Designing a minibinder against a bacterial DUF4440 protein

The target is a bacterial protein containing a DUF4440 domain. Its site spans a helix, neighboring strands and loops, and mixes hydrophobic side chains with charged ones.

Target sequence: MRDSDADSTSRLNAVLAELQRREPIFHRREYGITREDFERLTDSGFSEIGASGRLYSRDYVWSVLEDRYSSDPNARLDADWETSGFELREIAPATYLLTYTLLLDGRHTRRTTLWQLRDGDWKILHHQGTVIADRES

The starting design, a helical minibinder of 71 residues: STPEAAKATGEKLKGLVEEAKASGHSDLDMTIKIDNKYKELSKMMAENPNLSAKDRATLSEIKRIATTYFQ

The predicted pose of the binder on its target:
């Protein structure tokens, strides 16, 4: 293993640790709960495919999050979720494909978040959830 | 729609969420049903600005919980 490969591995491990702290991003109020926060956190072309299999626009996702954050702004964002099985790939300069398993309310989904580091800020380009047909342990 | 219809739709959404939670099983069909009912309730709440503050809070909480299932 060459030194440049070891440096790349260390950088990717640091990115992985950083993104693990952020996920599940829309269930963590420390990254903001306002529309302005959401717009800073997401790309202008952001879209999501929900666990429903449906494609949601950036505006629709905000409307869902607004409902989530506003009914009890200090509670319910830290429900009994667990994350596991994080995998990270840098697929373009400062652009990362992150996948992980989310356990929330007794249900496992596989999540994909496309993250990009822009001028020191992390932005989400796309998020996708898929219901796992077979539970993994 | 009416406030009574909105409250009935909220109870149906709550029942779907409770069924999904109790099963312990992820089911795409159930997730789609929850998404559909969430949208229906959202529309009905917008159509009924005269819902009491108590009823609106109850329905909003049901909607908040539902979002974790279809998103």
């Amino acid at each position: 293993m060459r030194d440049s490969d070891a440096d790349s591995t260390s950088r990717l491990n640091a990115v992985l640790a950083e993104l693990q702290r952020r996920e599940p991003i829309f269930h963590r109020r420390e990254y903001g709960i306002t529309r302005e926060d959401f717009e800073r956190l997401t790309d202008s072309g952001f879209s999501e495919i929900g666990a429903s299999g449906r494609l949601y626009s950036r505006d629709y996702v905000w409307s869902v999050l607004e409902d989530r954050y506003s009914s009890d702004p200090n509670a319910r964002l830290d429900a009994d979720w667990e994350t596991s099985g994080f995998e990270l790939r840098e697929i373009a300069p400062a652009t990362y494909l992150l996948t992980y398993t989310l356990l929330l309310d007794g249900r496992h989904t596989r999540r994909t978040t496309l993250w990009q580091l822009r001028d020191g800020d992390w932005k989400i380009l796309h998020h996708q959830g898929t219901v796992i047909a077979d539970r993994e342990s | 729609s009416t406030p009574e219809a909105a409250k009935a739709t909220g109870e149906k959404l709550k029942g779907l969420v409770e069924e999904a939670k109790a099963s312990g099983h992820s089911d795409l069909d159930m997730t789609i049903k929850i998404d559909n009912k969430y949208k229906e309730l959202s529309k009905m709440m917008a159509e009924n600005p005269n819902l009491s503050a108590k009823d609106r809070a109850t329905l909003s909480e049901i909607k908040r919980i539902a979002t974790t299932y279809f998103q």

Every structure and binding verdict here comes from computation, not experiment. Each candidate makes substitutions in the current lead, the best binder so far, and is judged against it. Only a candidate that becomes the lead passes its substitutions on.

1. Does Y38L compromise binding relative to the starting design? Result: Yes, predicted binding suffers badly. In the binder's second helix, Tyr38 rests against target Val64 and hydrogen-bonds to target Asp67. With leucine, no reliable bound arrangement emerges, suggesting that the ring's reach, its hydroxyl or both are needed.

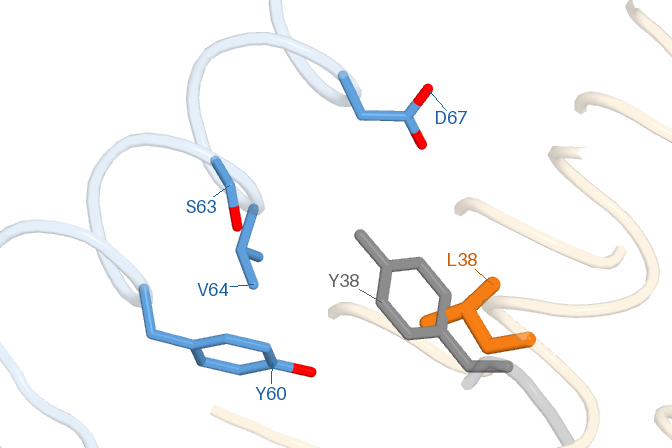
Y38L near target Val64 and Asp67, with the old side chain gray, the new one orange and target residues blue. The close-ups each come from a single predicted structure, whose polar contacts are dashed; the text goes by what most predictions agree on, which may be fewer bonds.

2. Should Y69D go into the affinity-maturation round? Result: No; it is predicted to undermine binding severely. Tyr69, in the binder's third helix, makes a backbone hydrogen bond with target Arg107. The aspartate variant cannot be placed with confidence, a loss that this backbone contact alone does not explain.

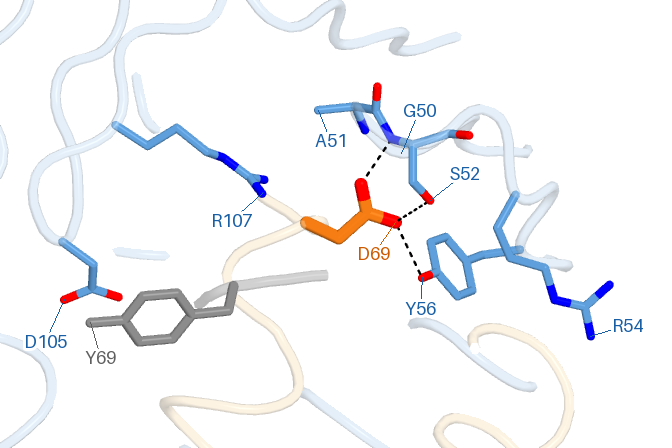
Y69D near target Asp105 and Arg107.

3. How should Q71H rank against the current lead? Result: Below it in predicted binding. The binder's terminal Gln71 hydrogen-bonds to target Glu48 and Arg68. Histidine keeps the Glu48 bond and the backbone bonds to target Ala51 and Arg111, and touches target Tyr56, but loses Arg68. Its rigid polar ring may suit this spot poorly.

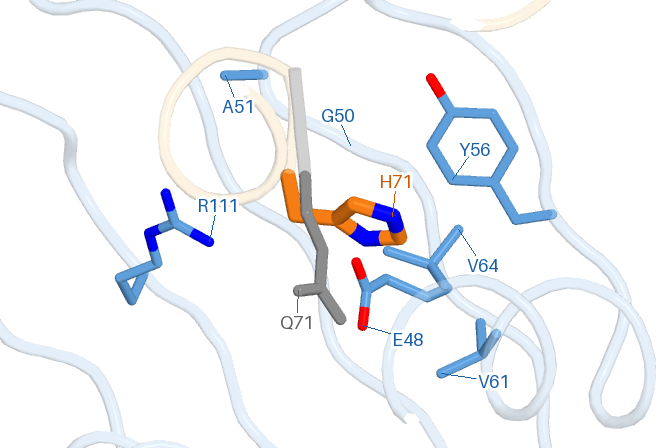
Q71H near target Glu48, Ala51, Tyr56 and Arg111.

4. Would R64D disrupt binding? Result: Yes, modelled binding weakens. Arg64, in the binder's third helix, lies against target Arg68 and hydrogen-bonds to target Ser71. Aspartate trades that bond for salt bridges with target Arg68 and Arg76. The exchange looks attractive, so the contacts do not readily explain the decline.

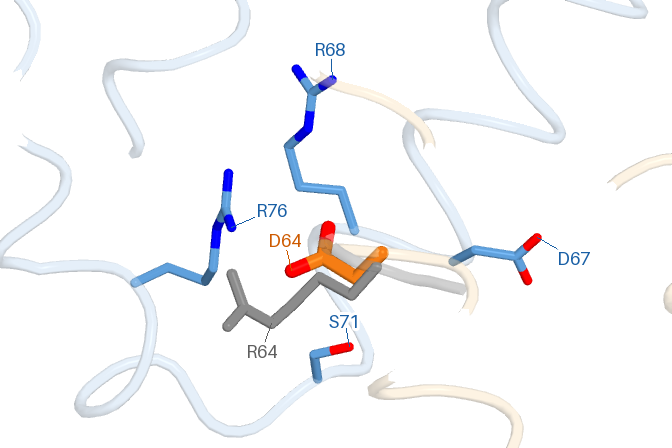
R64D near target Arg68, Ser71 and Arg76.

5. Does S26V leave binding unchanged? Result: No, predicted binding rises sharply, and this candidate becomes the lead. In a binder loop, Ser26 touches target Val131. Valine instead nestles against target Gly106 and Arg107, bonding backbone to backbone with Gly106, while binder Leu28 takes up Val131 and binder Ile32 and Asp35 reach target Ser52. The branched side chain may steady the loop and help seat the next helix.

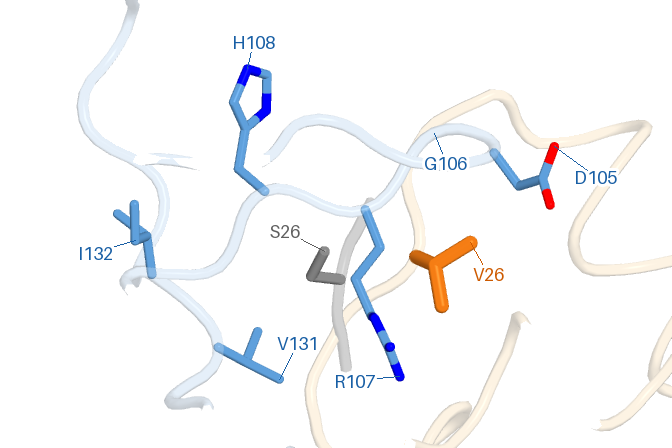
S26V near target Gly106, Arg107 and Val131.

6. Does K39M compromise binding relative to the current lead? Result: No, it is a predicted improvement and is carried forward. Lys39, in the binder's second helix, holds a positive charge near target Arg54. Methionine lies against both Arg54 and target Tyr60, probably replacing repulsion with useful packing.

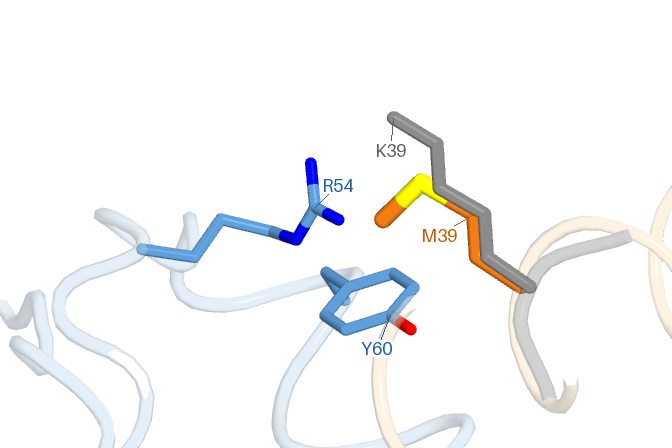
K39M near target Arg54 and Tyr60.

7. Should D29E go into the affinity-maturation round? Result: Optional; computed binding seems unaffected, and the lead stands. Neither acid makes lasting contact with the target from this position in the binder's second helix, so the extra length probably has nothing to engage.

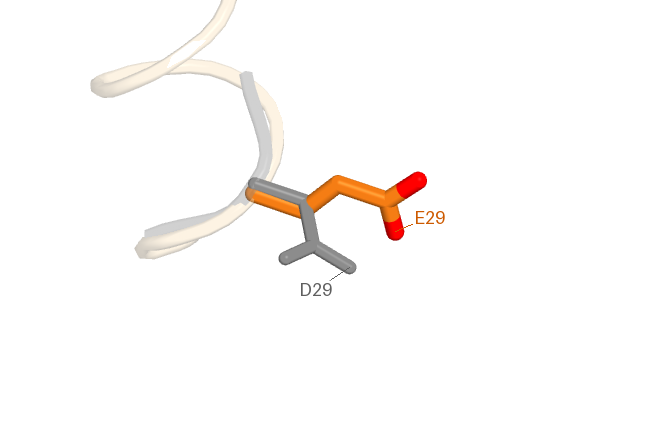
D29E, with no target residue close enough to draw.

8. Where should L28N rank against the current lead? Result: Lower in predicted binding. Leu28, in the binder's second helix, touches target Ser52 and Val131. Asparagine retains only Val131, and binder Thr31 loses its own contact with that valine. A polar amide likely fills this patch less well than leucine.

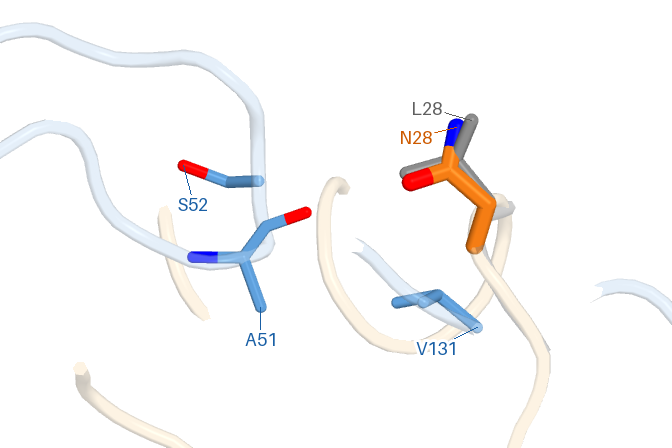
L28N near target Ala51, Ser52 and Val131.

9. Would L28Y with D35N disrupt binding? Result: Yes, modelled binding is heavily disrupted. Binder Tyr28 keeps leucine's partners and adds a hydrogen bond to the backbone of target Ser52. Further along the helix, binder Asn35 hydrogen-bonds to target Arg54 and Tyr56 but lacks aspartate's salt bridge to Arg54. The lost charge is a plausible cause, though tyrosine's bulk could also contribute.

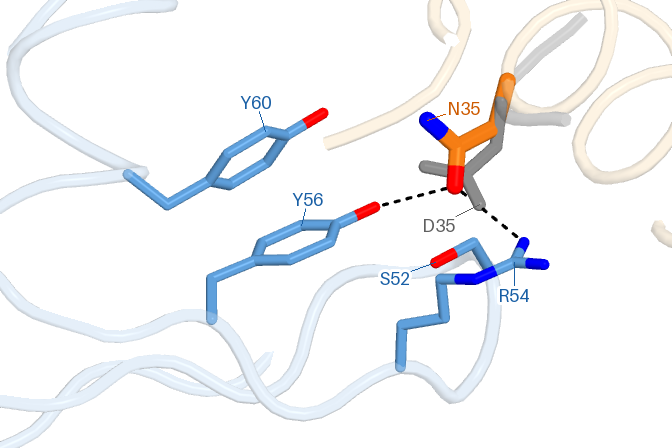
D35N near target Ser52, Arg54 and Tyr56.

10. Do T67H and T68E together leave binding unchanged? Result: No, predicted binding falls steeply. In the binder's third helix, His67 gives up threonine's hydrogen bonds to target Arg68 for one to target Tyr60. Binder Glu68 forms a salt bridge with target Arg68 but leaves target His27, Leu104 and Asp105. The second helix also loses contacts, suggesting a shifted fit that cannot be assigned to either substitution alone.

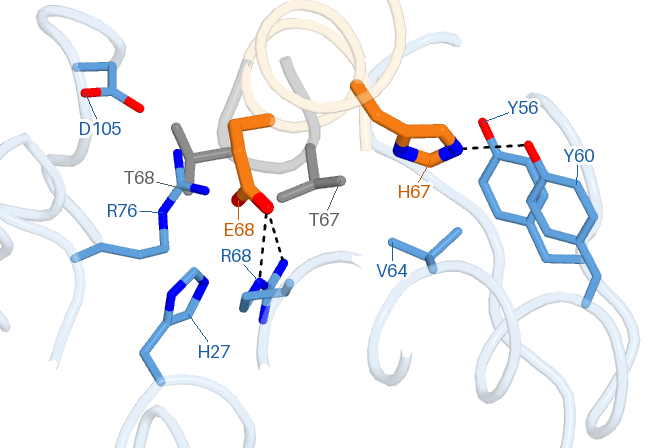
T67H and T68E near target Tyr60, Val64, Arg68 and Asp105.

11. Does A5E compromise binding relative to the current lead? Result: No, it matches the lead in predicted binding and is not retained. Neither alanine nor glutamate steadily engages the target from this spot in the binder's first helix, which probably explains the tolerance.

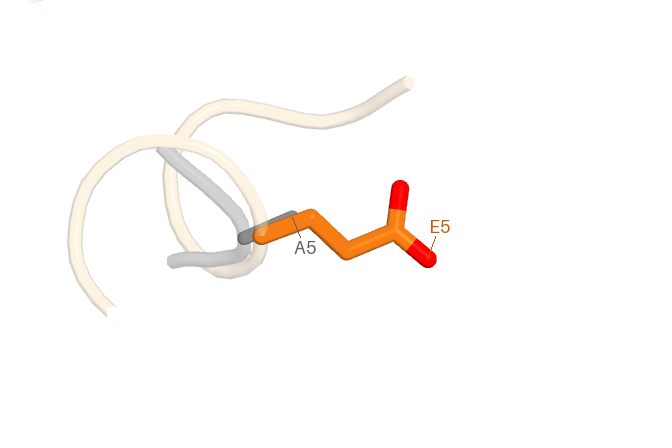
A5E, with no target residue near enough to show.

12. Should Q71G go into the affinity-maturation round? Result: Optional; modelled binding is about the same, so the lead keeps Gln71. Glycine loses the side-chain bonds to target Glu48 and Arg68, but preserves backbone bonds to target Ala51 and Arg111 and adds one to target Arg107. The backbone may supply much of what glutamine contributes.

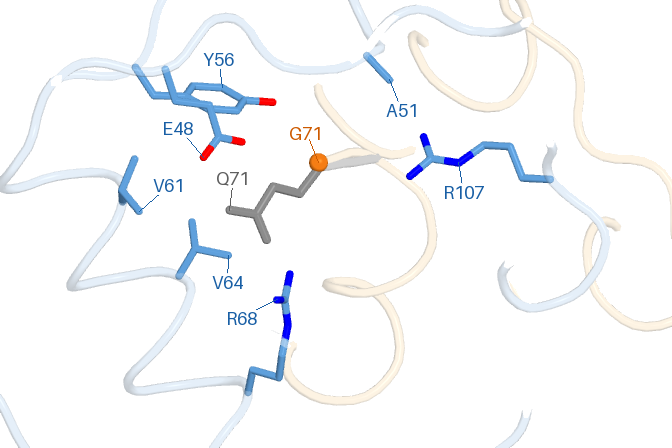
Q71G near target Glu48, Ala51, Arg68 and Arg107.

13. How should D35L rank against the current lead? Result: Far below it in predicted binding. Binder Asp35 forms a salt bridge with target Arg54 and a hydrogen bond with target Tyr56. Leucine's side chain can do neither, and the model finds no convincing complex. Together with the D35N candidate, this points to a need for the carboxylate.

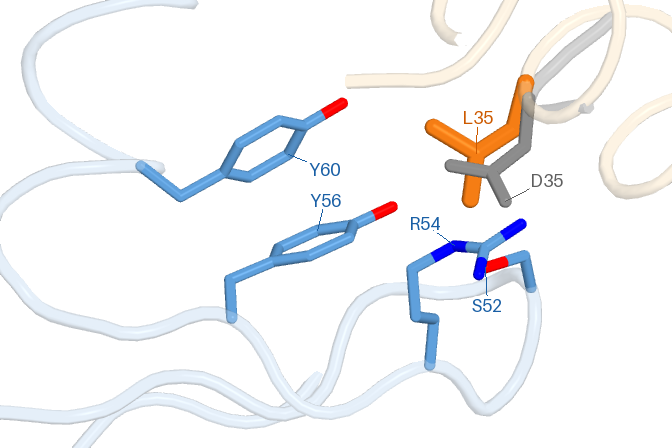
D35L laid onto the earlier design's pose, near target Arg54 and Tyr56.

14. Would T31S disrupt binding? Result: No, predicted binding looks undisturbed, and the lead stays. Thr31, in the binder's second helix, touches target Ala51, Ser52 and Val131 and hydrogen-bonds to target Arg107. Serine keeps just Ser52 and the Arg107 bond, so the hydroxyl may matter more than the methyl group.

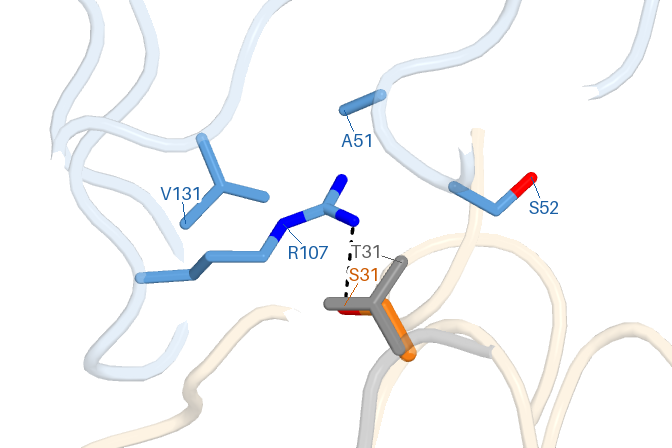
T31S near target Ala51, Ser52, Arg107 and Val131.

15. Does T68W leave binding unchanged? Result: Yes, computed binding is essentially level, and the lead keeps Thr68. Threonine touches target His27 and Leu104 and hydrogen-bonds to target Asp105. Tryptophan reaches target Asp78 and Ala79 instead, while binder Tyr69 gains a bond to Asp105. The new contacts apparently offset the lost ones.

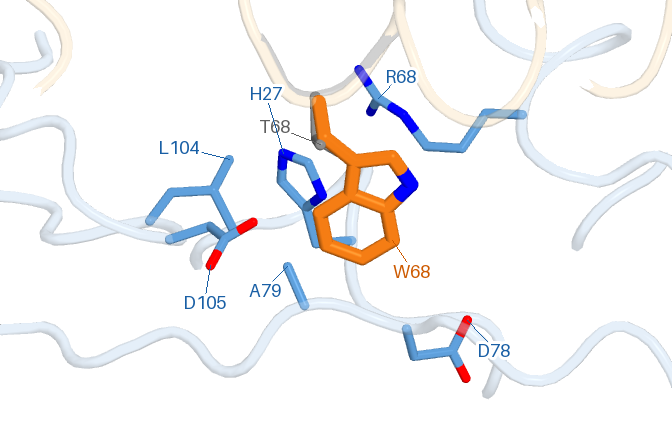
T68W near target Asp78, Ala79, Leu104 and Asp105.

16. Does T31A with Q71I compromise binding relative to the current lead? Result: Yes, predicted binding declines. Binder Ala31 loses the hydrogen bond to target Arg107 and touches only target Ala51, while binder Val26 parts from target Gly106. Binder Ile71 gains target Tyr56, Val61 and Val64, but loses glutamine's side-chain bonds and the backbone bond to Ala51. Either substitution could be responsible.

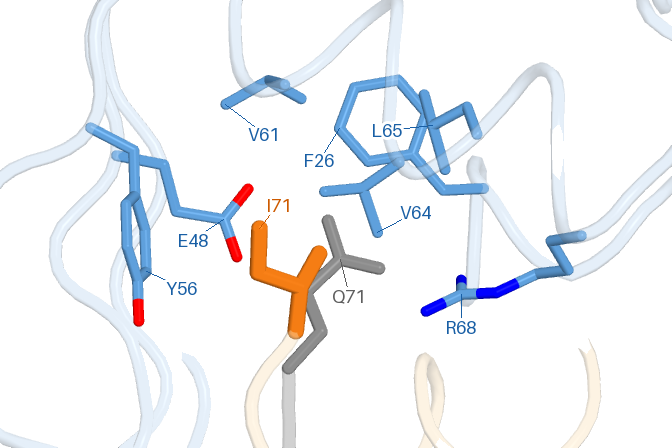
Q71I near target Glu48, Tyr56, Val61 and Val64.

17. Should F70V with Q71L go into the affinity-maturation round? Result: Yes; the pair is predicted to boost binding and joins the lead. In the binder's tail, Val70 keeps phenylalanine's contact with target Val64, releases target Tyr56 and gains a backbone bond to target Arg68. Binder Leu71 exchanges glutamine's side-chain bonds for packing against target Tyr56, Val61, Val64 and Leu65, with its backbone bonds intact. Elsewhere, binder Lys21 and Arg64 gain salt bridges to target Asp105 and Asp78, respectively. The smaller valine may let leucine fill the hydrophobic patch, but neither substitution is tested alone.

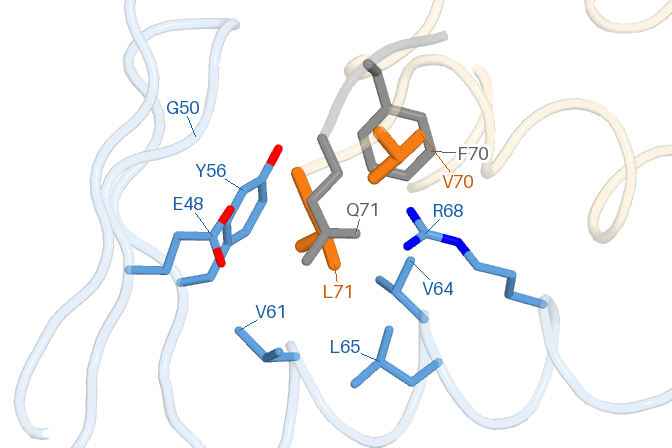
F70V and Q71L near target Tyr56, Val61, Val64, Leu65 and Arg68.

18. How should N36D with I65K rank against the current lead? Result: Level in predicted binding, so neither is kept. In the binder's second helix, Asp36 turns asparagine's hydrogen bond with target Arg54 into a salt bridge, perhaps adding little because binder Asp35 already pairs with that charge. Binder position 65, in the third helix, has no persistent target partner with either residue.

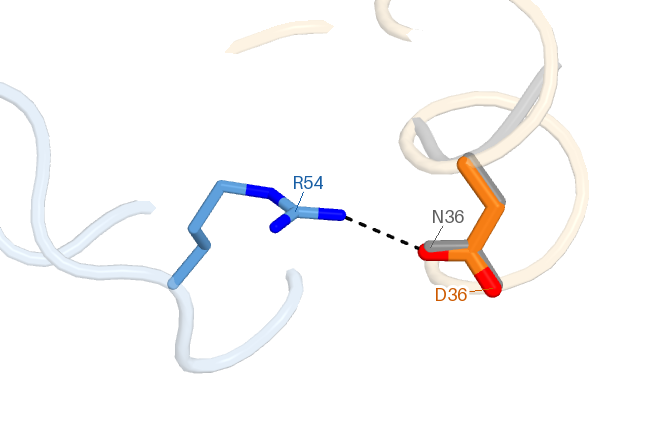
N36D near target Arg54.

The best design overall is candidate 17, which carries S26V, K39M, F70V and Q71L. Its predicted binding is far better than that of the start, and its interface is modelled with confidence.

Final sequence: STPEAAKATGEKLKGLVEEAKASGHVDLDMTIKIDNKYMELSKMMAENPNLSAKDRATLSEIKRIATTYVL

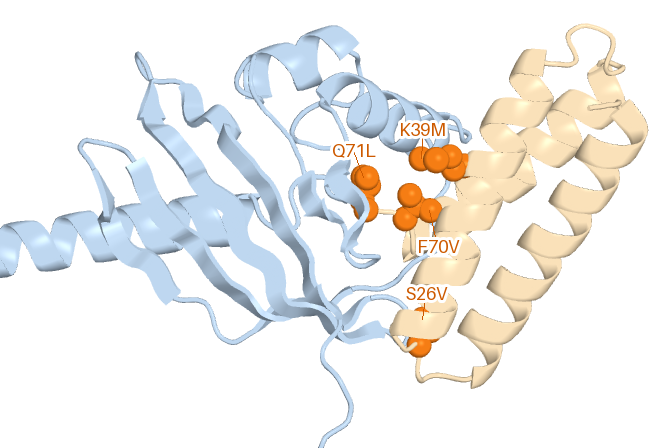
The final complex, with the target pale blue, the binder pale orange and side chains that differ from the start as orange spheres.

What does this target want from a binder? Along the binder's second helix, the predictions favor an acid at 35 for target Arg54 and Tyr56, tyrosine at 38 for target Val64 and Asp67, and uncharged methionine at 39. Nearby, they favor valine at binder position 26, leucine at 28 and a small hydroxyl side chain at 31. Toward the binder's end, they support keeping Arg64, Tyr69 and probably Thr67, with Val70 and Leu71 together covering the hydrophobic face of the target helix while the terminal backbone bonds to target Ala51 and Arg111.

The predictions argue against removing the binder's charge at 35, placing lysine beside target Arg54, or using asparagine at binder position 28, leucine at 38, aspartate at 64 or 69, or histidine at 71. They also disfavor T67H with T68E and T31A with Q71I. The substitutions tried away from the interface make little difference, and a new salt bridge is no guarantee of stronger predicted binding.